A protein surface that combines an exposed strand, nonpolar side chains and arginines poses a mixed chemical problem. A binder must satisfy backbone hydrogen bonds, cover greasy surface and accommodate positive charge, all from one fold. Here that surface belongs to a JAB domain-containing protein from Pseudomonadota.

The target sequence: MSEVTISDLASRYEHDLAAPERCGFVLPDGSVVEVQNICHEPADGFDIAAEDLLKYEDNAIASWHTHTGTDCNLTRDDLASFLNYPHLHHYIVGSDGVACYAVEQGRVVRAATYSSSRHAEEHPLRAD

The starting design, a 64-residue minibinder: GGKEYIVMFDPYGDPDVVIIEVYVRPADDPDAEPVLISEYISPVDDPNWQDNVRAVIEAYEAQQ

Here is the predicted structure of the unmutated complex.
Amino acid sequence: MSEVTISDLASRYEHDLAAPERCGFVLPDGSVVEVQNICHEPADGFDIAAEDLLKYEDNAIASWHTHTGTDCNLTRDDLASFLNYPHLHHYIVGSDGVACYAVEQGRVVRAATYSSSRHAEEHPLRAD
Amino acid sequence: GGKEYIVMFDPYGDPDVVIIEVYVRPADDPDAEPVLISEYISPVDDPNWQDNVRAVIEAYEAQQ
């Protein structure tokens, strides 16, 4: 379930978002698997080797990756990447938490809860 | 309750742009039909697109 996966990813990675970006998959039993980021510029993107894609993609229910020192919002590169894997959910771990994105009919979808307070740090229930 | 905002990034026929759609529904009613509050064409490489979506949400909230 996505809330359990969000909590698991946050507990594993949110405390250390230094370079390089980390990445991997979520398996049907909820297991989080990390794979090597082979991107040329791994502080600003991720890339997964063909061997790891062959091993995990058909069985995985989601991908995940971290953002180096920034929020979990969708970037242009993430948009393009997620559209190529419409059968997966996609998690981004950022400085403000973990977001889950889906792909539906060629669109990338993110649900978010918006607080009417712009002082998000005033809601300790979301603090680590 | 808060509100749940749903952002859709819909590829446009022109590869240089994307359609951004922002919807809202009550956070405690996941069966509620989301309501569109903004739809606009954005360059795919707009460095401010995340801030633009935040601005749309903040403007909507200010009117509530």
């Amino acid at each position: 379930m996505s809330e359990v996966t969000i909590s698991d990813l946050a507990s594993r990675y949110e405390h250390d978002l230094a370079a390089p970006e980390r990445c991997g998959f979520v398996l049907p039993d909820g297991s989080v698997v990390e794979v090597q980021n082979i991107c040329h510029e791994p502080a600003d993107g991720f890339d997964i080797a063909a061997e790891d894609l062959l091993k995990y993609e058909d069985n995985a229910i989601a991908s995940w990756h971290t953002h180096t020192g920034t929020d979990c919002n969708l970037t242009r590169d993430d948009l393009a990447s997620f559209l190529n894997y419409p059968h997966l959910h996609h998690y981004i771990v950022g400085s403000d938490g973990v977001a889950c994105y889906a792909v539906e009919q060629g669109r990338v979808v993110r649900a978010a809860t918006y607080s009417s307070s712009r002082h998000a740090e005033e809601h300790p229930l979301r603090a680590d | 309750g808060g509100k749940e905002y749903i952002v859709m990034f819909d590829p446009y026929g022109d590869p240089d742009v994307v359609i951004i759609e922002v919807y809202v529904r009550p956070a405690d009613d996941p069966d509620a039909e989301p309501v569109l509050i903004s739809e606009y064409i954005s360059p795919v490489d707009d460095p401010n697109w995340q801030d633009n979506v935040r601005a749309v949400i903040e403007a909507y909230e200010a009117q509530q």

All structures and outcomes here are computed predictions, with no measured affinities behind them. Residues numbered up to 64 are the binder's, and higher numbers are the target's.

The binder's first strand lies along the target, with Tyr5, Val7 and Phe9 making backbone hydrogen bonds to Ala112, Arg110 and Val108. Glu21 forms a salt bridge with target Arg107, Val44 rests on Arg76, and the binder's helix meets Tyr114. Each variant is compared with the template, meaning the best design so far.

With E4D, I6L and E58T, predicted affinity goes down. Glu4 and Ile6, on the first strand, only graze the target, while helix residue Glu58 lies against Tyr114. The variant cannot be placed on the target with confidence, so no single replacement can be blamed.

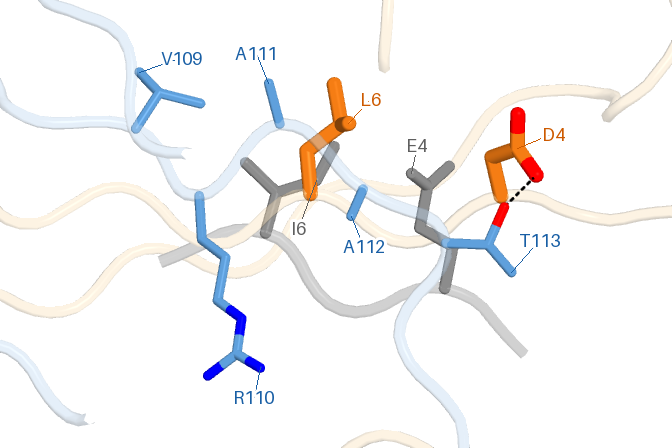
I6L and E4D near target Val109 to Thr113, with old side chains gray, new ones orange and target residues blue. Throughout, dashed lines are the polar contacts of just the one model drawn; some don't hold up in repeat predictions, and the text doesn't count them.

The E58A variant is predicted to perform on par with the template. Alanine gives up the contact with target Tyr114, which suggests that Glu58 contributes little. The template stays.

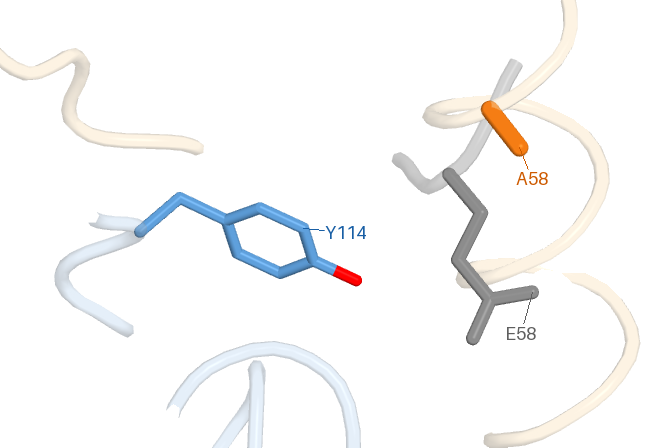
E58A beside target Tyr114.

Given Y5M, E21R and V44I, the binder is expected to bind less readily. No reliable binding mode emerges. The second-strand replacement puts a positive charge where Glu21 paired with target Arg107, so repulsion is plausible, but the contacts of Tyr5 with Tyr114 and Val44 with Arg76 are also at stake.

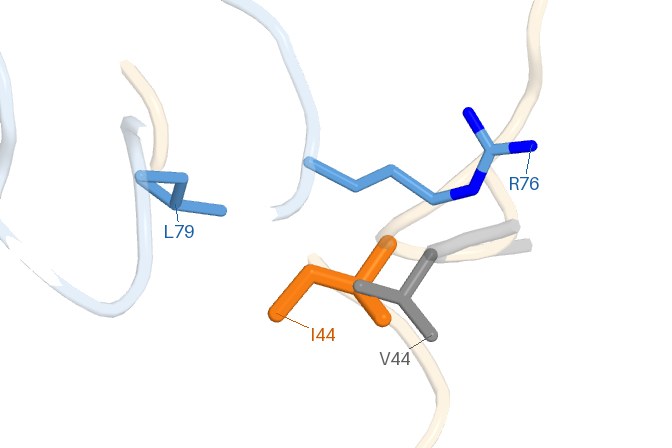
V44I near target Arg76 and Leu79, with the variant laid onto the earlier pose.

For P15M, D16S and V17L, affinity appears higher in the model. None of the original residues holds a steady contact. Now loop residue Met15 reaches Leu79, Ala80 and Leu83 on the target's helix, Ser16 brushes Arg76, and Leu17 stays clear. Asp14 also gains a salt bridge to Arg76. Flexible, nonpolar methionine suits this greasy patch, although its share of the gain is not isolated. This variant becomes the template.

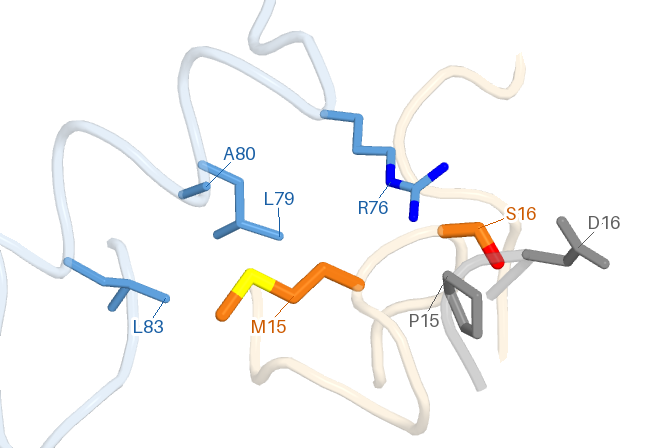
P15M and D16S by target Arg76, Leu79, Ala80 and Leu83, with the old binder laid onto the new pose.

On introducing M15D, V44I and W49S, modelled binding drops. The complex has no dependable pose. Aspartate would bring charge to the nonpolar patch that Met15 covers, a likely penalty, but the variant also enlarges Val44 and removes the helix tryptophan that skims target Asn73 and Arg110.

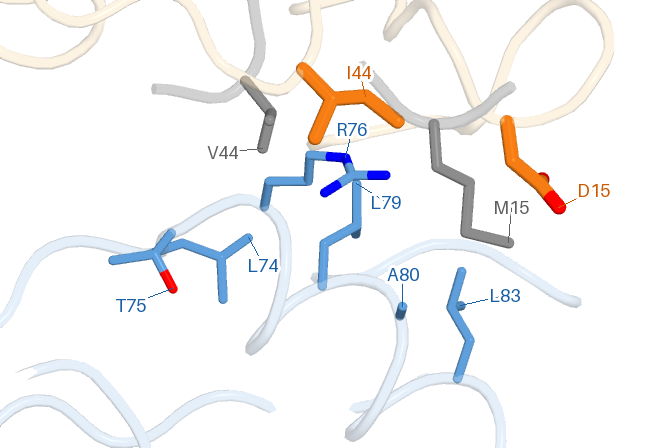
V44I and M15D near target Leu74 to Arg76, Leu79, Ala80 and Leu83.

With M8G alone, predicted affinity goes up sharply. Met8, on the first strand, lies against target Arg107 and Val109, whereas glycine hardly meets the target. The binder shifts: Val7 gains Ala112 and Phe9 gains Arg110, while Tyr5 and Ile57 leave Tyr114. Glycine usually destabilizes strands, but removing this side chain may let the paired strands settle together better. Gly8 enters the template.

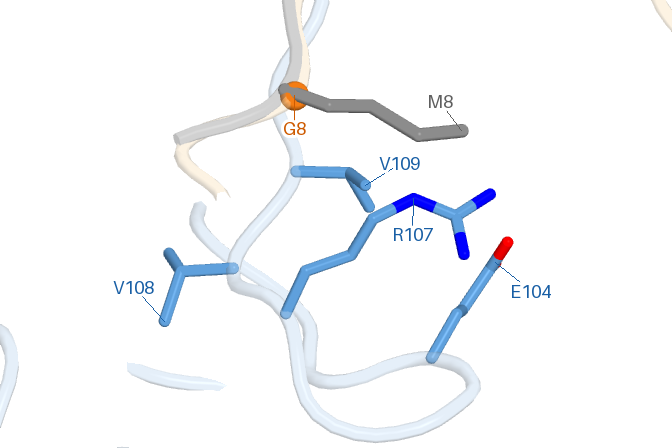
M8G opposite target Arg107, Val108 and Val109.

The variant with F9Y, D10A and S38A performs about as well as the template in prediction. The pose shifts, and Tyr9 keeps the phenylalanine's contacts while adding a hydrogen bond to target Asn73. Ala10 largely lets go of Arg107, and position 38, on the third strand, is away from the interface. These replacements are not kept.

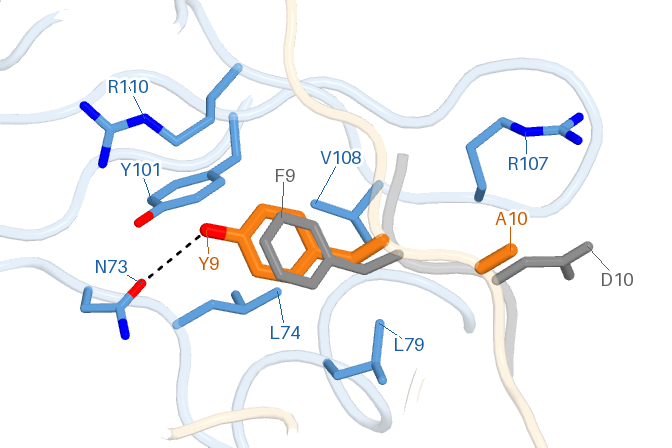
F9Y and D10A among target Asn73, Leu74, Arg107, Val108 and Arg110.

Carrying Q50E, the binder is predicted to bind less readily. In the template, helix residue Gln50 touches target Tyr114 and hydrogen-bonds to it, but glutamate makes no lasting contact. Exchanging an amide for a charged group that cannot donate a hydrogen bond seems unfavorable in this pose.

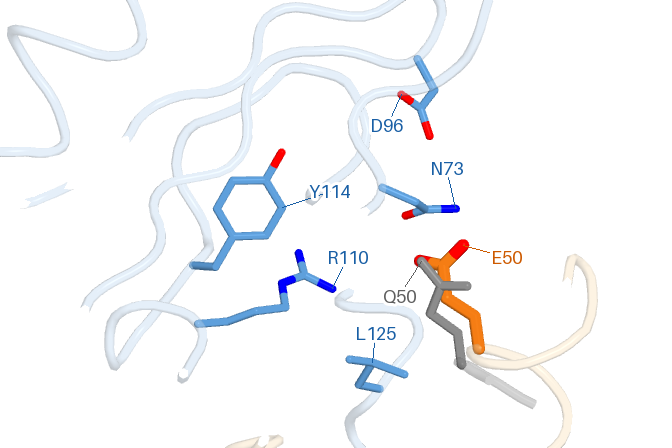
Q50E with target Asn73, Arg110 and Tyr114.

The computed affinity of the V44A variant is far lower. Loop residue Val44 fits against target Leu74, Thr75 and Arg76, while alanine reaches only Arg76. Met15 also loses Leu79, and new helix contacts with Tyr114 do not compensate. Valine's two methyl groups probably fill space that alanine leaves empty.

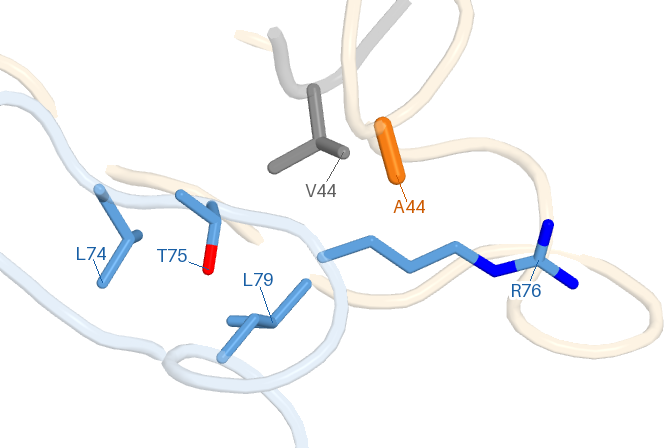
V44A against target Leu74, Thr75, Arg76 and Leu79.

After D10N, V18I and I57Q, binding falls in the model. Asn10 still lies on target Arg107, though without a charge, and Ile18 on the second strand only grazes Leu79, as valine does. Gln57 gains contact with Tyr114. The contacts do not explain the decline.

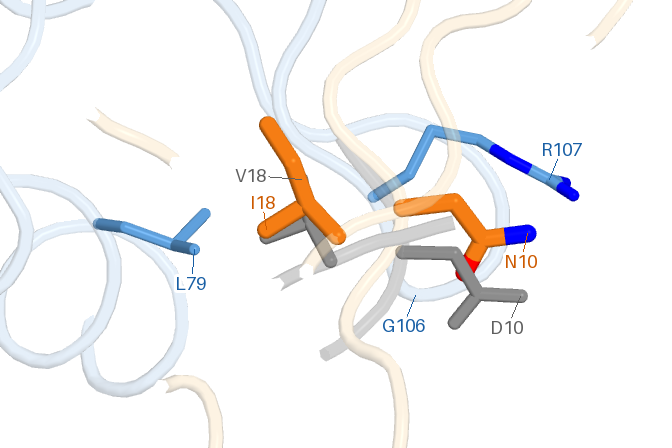
D10N and V18I near target Leu79, Gly106 and Arg107.

With G2E, Y23W and V44P, predicted affinity goes down. Position 2 stays out of contact. On the second strand, tryptophan lacks the hydroxyl of Tyr23 and loses its hydrogen bond to target Arg107. Pro44, like alanine, keeps Arg76 but gives up Leu74 and Thr75. Either loss could matter.

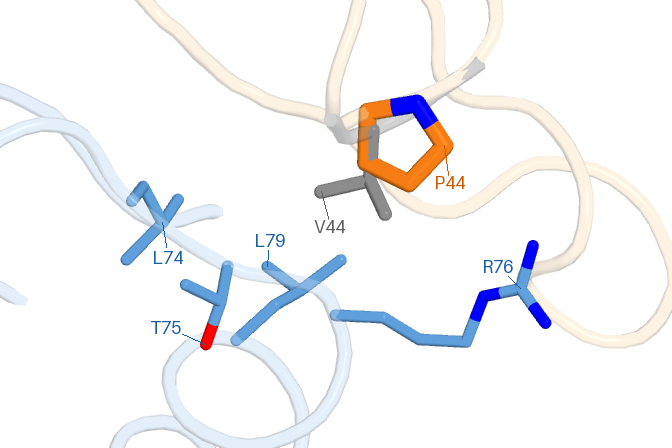
V44P beside target Leu74, Thr75, Arg76 and Leu79.

The variant with V18A, E21D and I57L is predicted to perform far worse than the template. Ala18 withdraws from target Leu79, and the shorter Asp21 keeps the salt bridge to Arg107 but no longer packs against it. Leu57 meets Tyr114, yet Val7, Phe9 and Met15 lose Ala112, Arg110 and Leu83, respectively. Keeping a charge pair may count for little when the surrounding fit loosens.

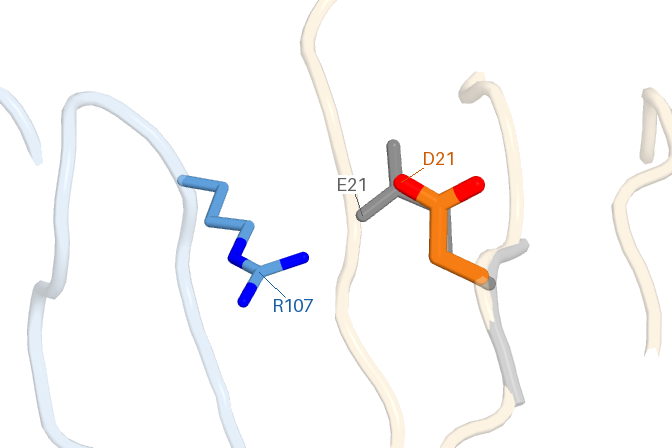
E21D at target Arg107, with the old binder laid onto the new pose.

Given Y5E, V7D and F9W, the binder is expected to bind much less readily. No trustworthy pose is found. All three positions pair with the target's backbone. Aspartate is a poor strand former, two acids replace largely nonpolar side chains, and tryptophan may crowd target Leu74 and Val108, but these effects cannot be separated.

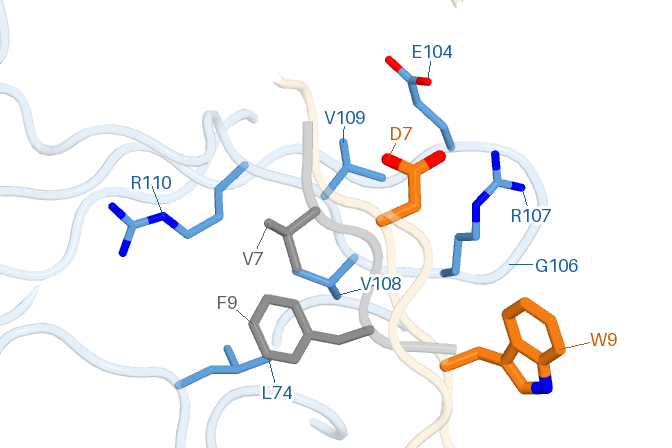
F9W and V7D near target Leu74 and Arg107 to Arg110, with the variant laid onto the earlier pose.

For F9Y, D10A and I20K, modelled affinity is higher. Tyr9 preserves the backbone bond to target Val108 and the packing on Leu74, Val108 and Arg110, while Ala10 only brushes Arg107. Lys20, on the second strand, makes no steady contact, and Gln50 gains a hydrogen bond to Thr113. Since F9Y and D10A gave no gain alongside S38A, Lys20 may act indirectly. All three replacements pass into the template.

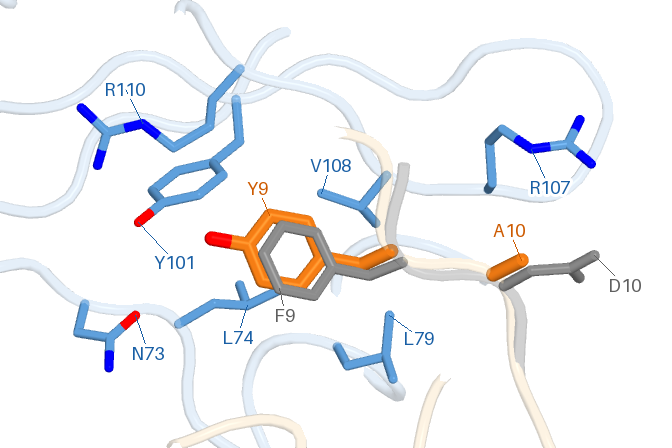
F9Y and D10A by target Leu74, Tyr101, Arg107, Val108 and Arg110.

On adding S38A, Q50E and R54D, computed binding rises. Ala38 remains outside the interface. Glu50 keeps the hydrogen bond to target Thr113 and now also nestles against it, while helix residue Asp54 touches Tyr114 as arginine did. Asp45 and Asp46 gain backbone hydrogen bonds to Asn73. Q50E alone was unfavorable when position 50 faced Tyr114, so its effect probably depends on its partner and neighbors. This variant becomes the template.

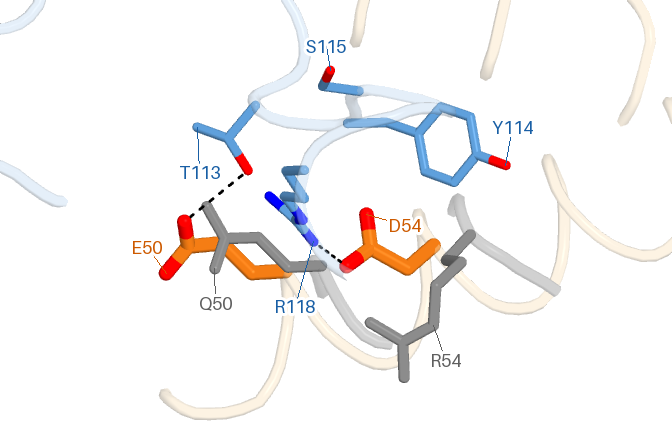
Q50E and R54D near target Thr113, Tyr114 and Arg118.

With V53N, D54I and E61D, all in the helix, predicted affinity goes down steeply. Asn53 loses valine's light touch on target Ala112, Ile54 still meets Tyr114, and the shorter Asp61 scarcely reaches it. Val7, Tyr9 and Asp45 lose contacts too. Asparagine and aspartate are weak helix formers, so a disturbed helix is one possible cause.

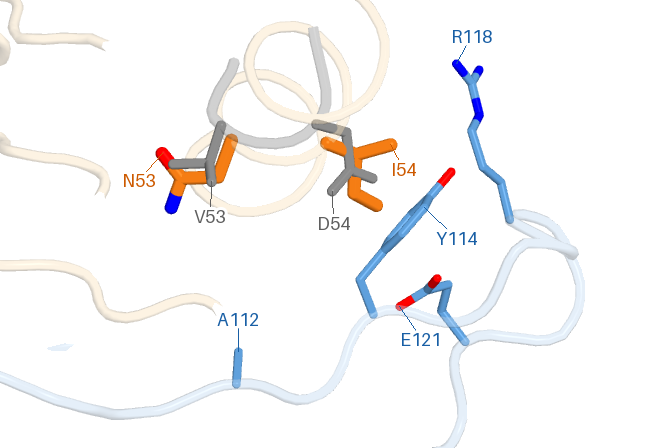
D54I and V53N near target Ala112 and Tyr114.

The I57K variant is predicted to perform worse than the template. Ile57 lies against target Tyr114, whereas lysine only skims Thr113. Glu50 also loses Thr113, and Val44 loses Leu79. A compact nonpolar side chain seems to suit this helix position better than a long charged one.

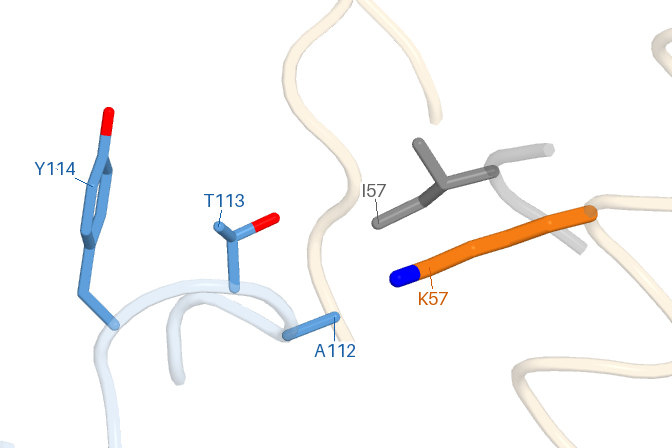
I57K beside target Ala112, Thr113 and Tyr114.

The best design overall carries M8G, F9Y, D10A, P15M, D16S, V17L, I20K, S38A, Q50E and R54D. It is predicted to bind far better than the start, with a confidently modelled interface.

Its sequence: GGKEYIVGYAPYGDMSLVIKEVYVRPADDPDAEPVLIAEYISPVDDPNWEDNVDAVIEAYEAQQ

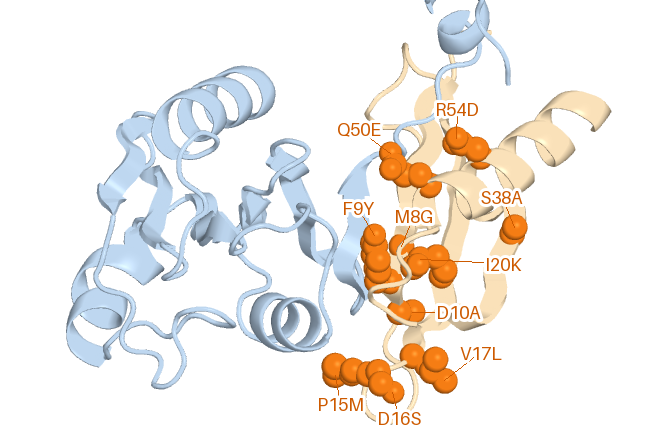
The final complex, with the target pale blue, the binder pale orange and side chains that differ from the start as orange spheres.

The predictions favor a binder whose strand pairs with target Ala112, Arg110 and Val108 through positions 5, 7 and 9, with phenylalanine or tyrosine at 9 and glycine in place of methionine at 8. They favor valine at 44 against Leu74 to Arg76, and isoleucine at 57 against Tyr114. Single replacements support the choices at 8, 44 and 57. Grouped ones suggest nonpolar methionine at 15 over Leu79, Ala80 and Leu83, and glutamate at 21 for Arg107. Position 50 appears to need a hydrogen-bonding side chain matched to its surroundings, while 58 tolerates alanine.

The models argue against shrinking Val44 or putting lysine at 57. Less certainly, they discourage acids at 5, 7 and 15, reversing or shortening the charged side chain at 21, and poor helix formers facing Ala112 and Tyr114.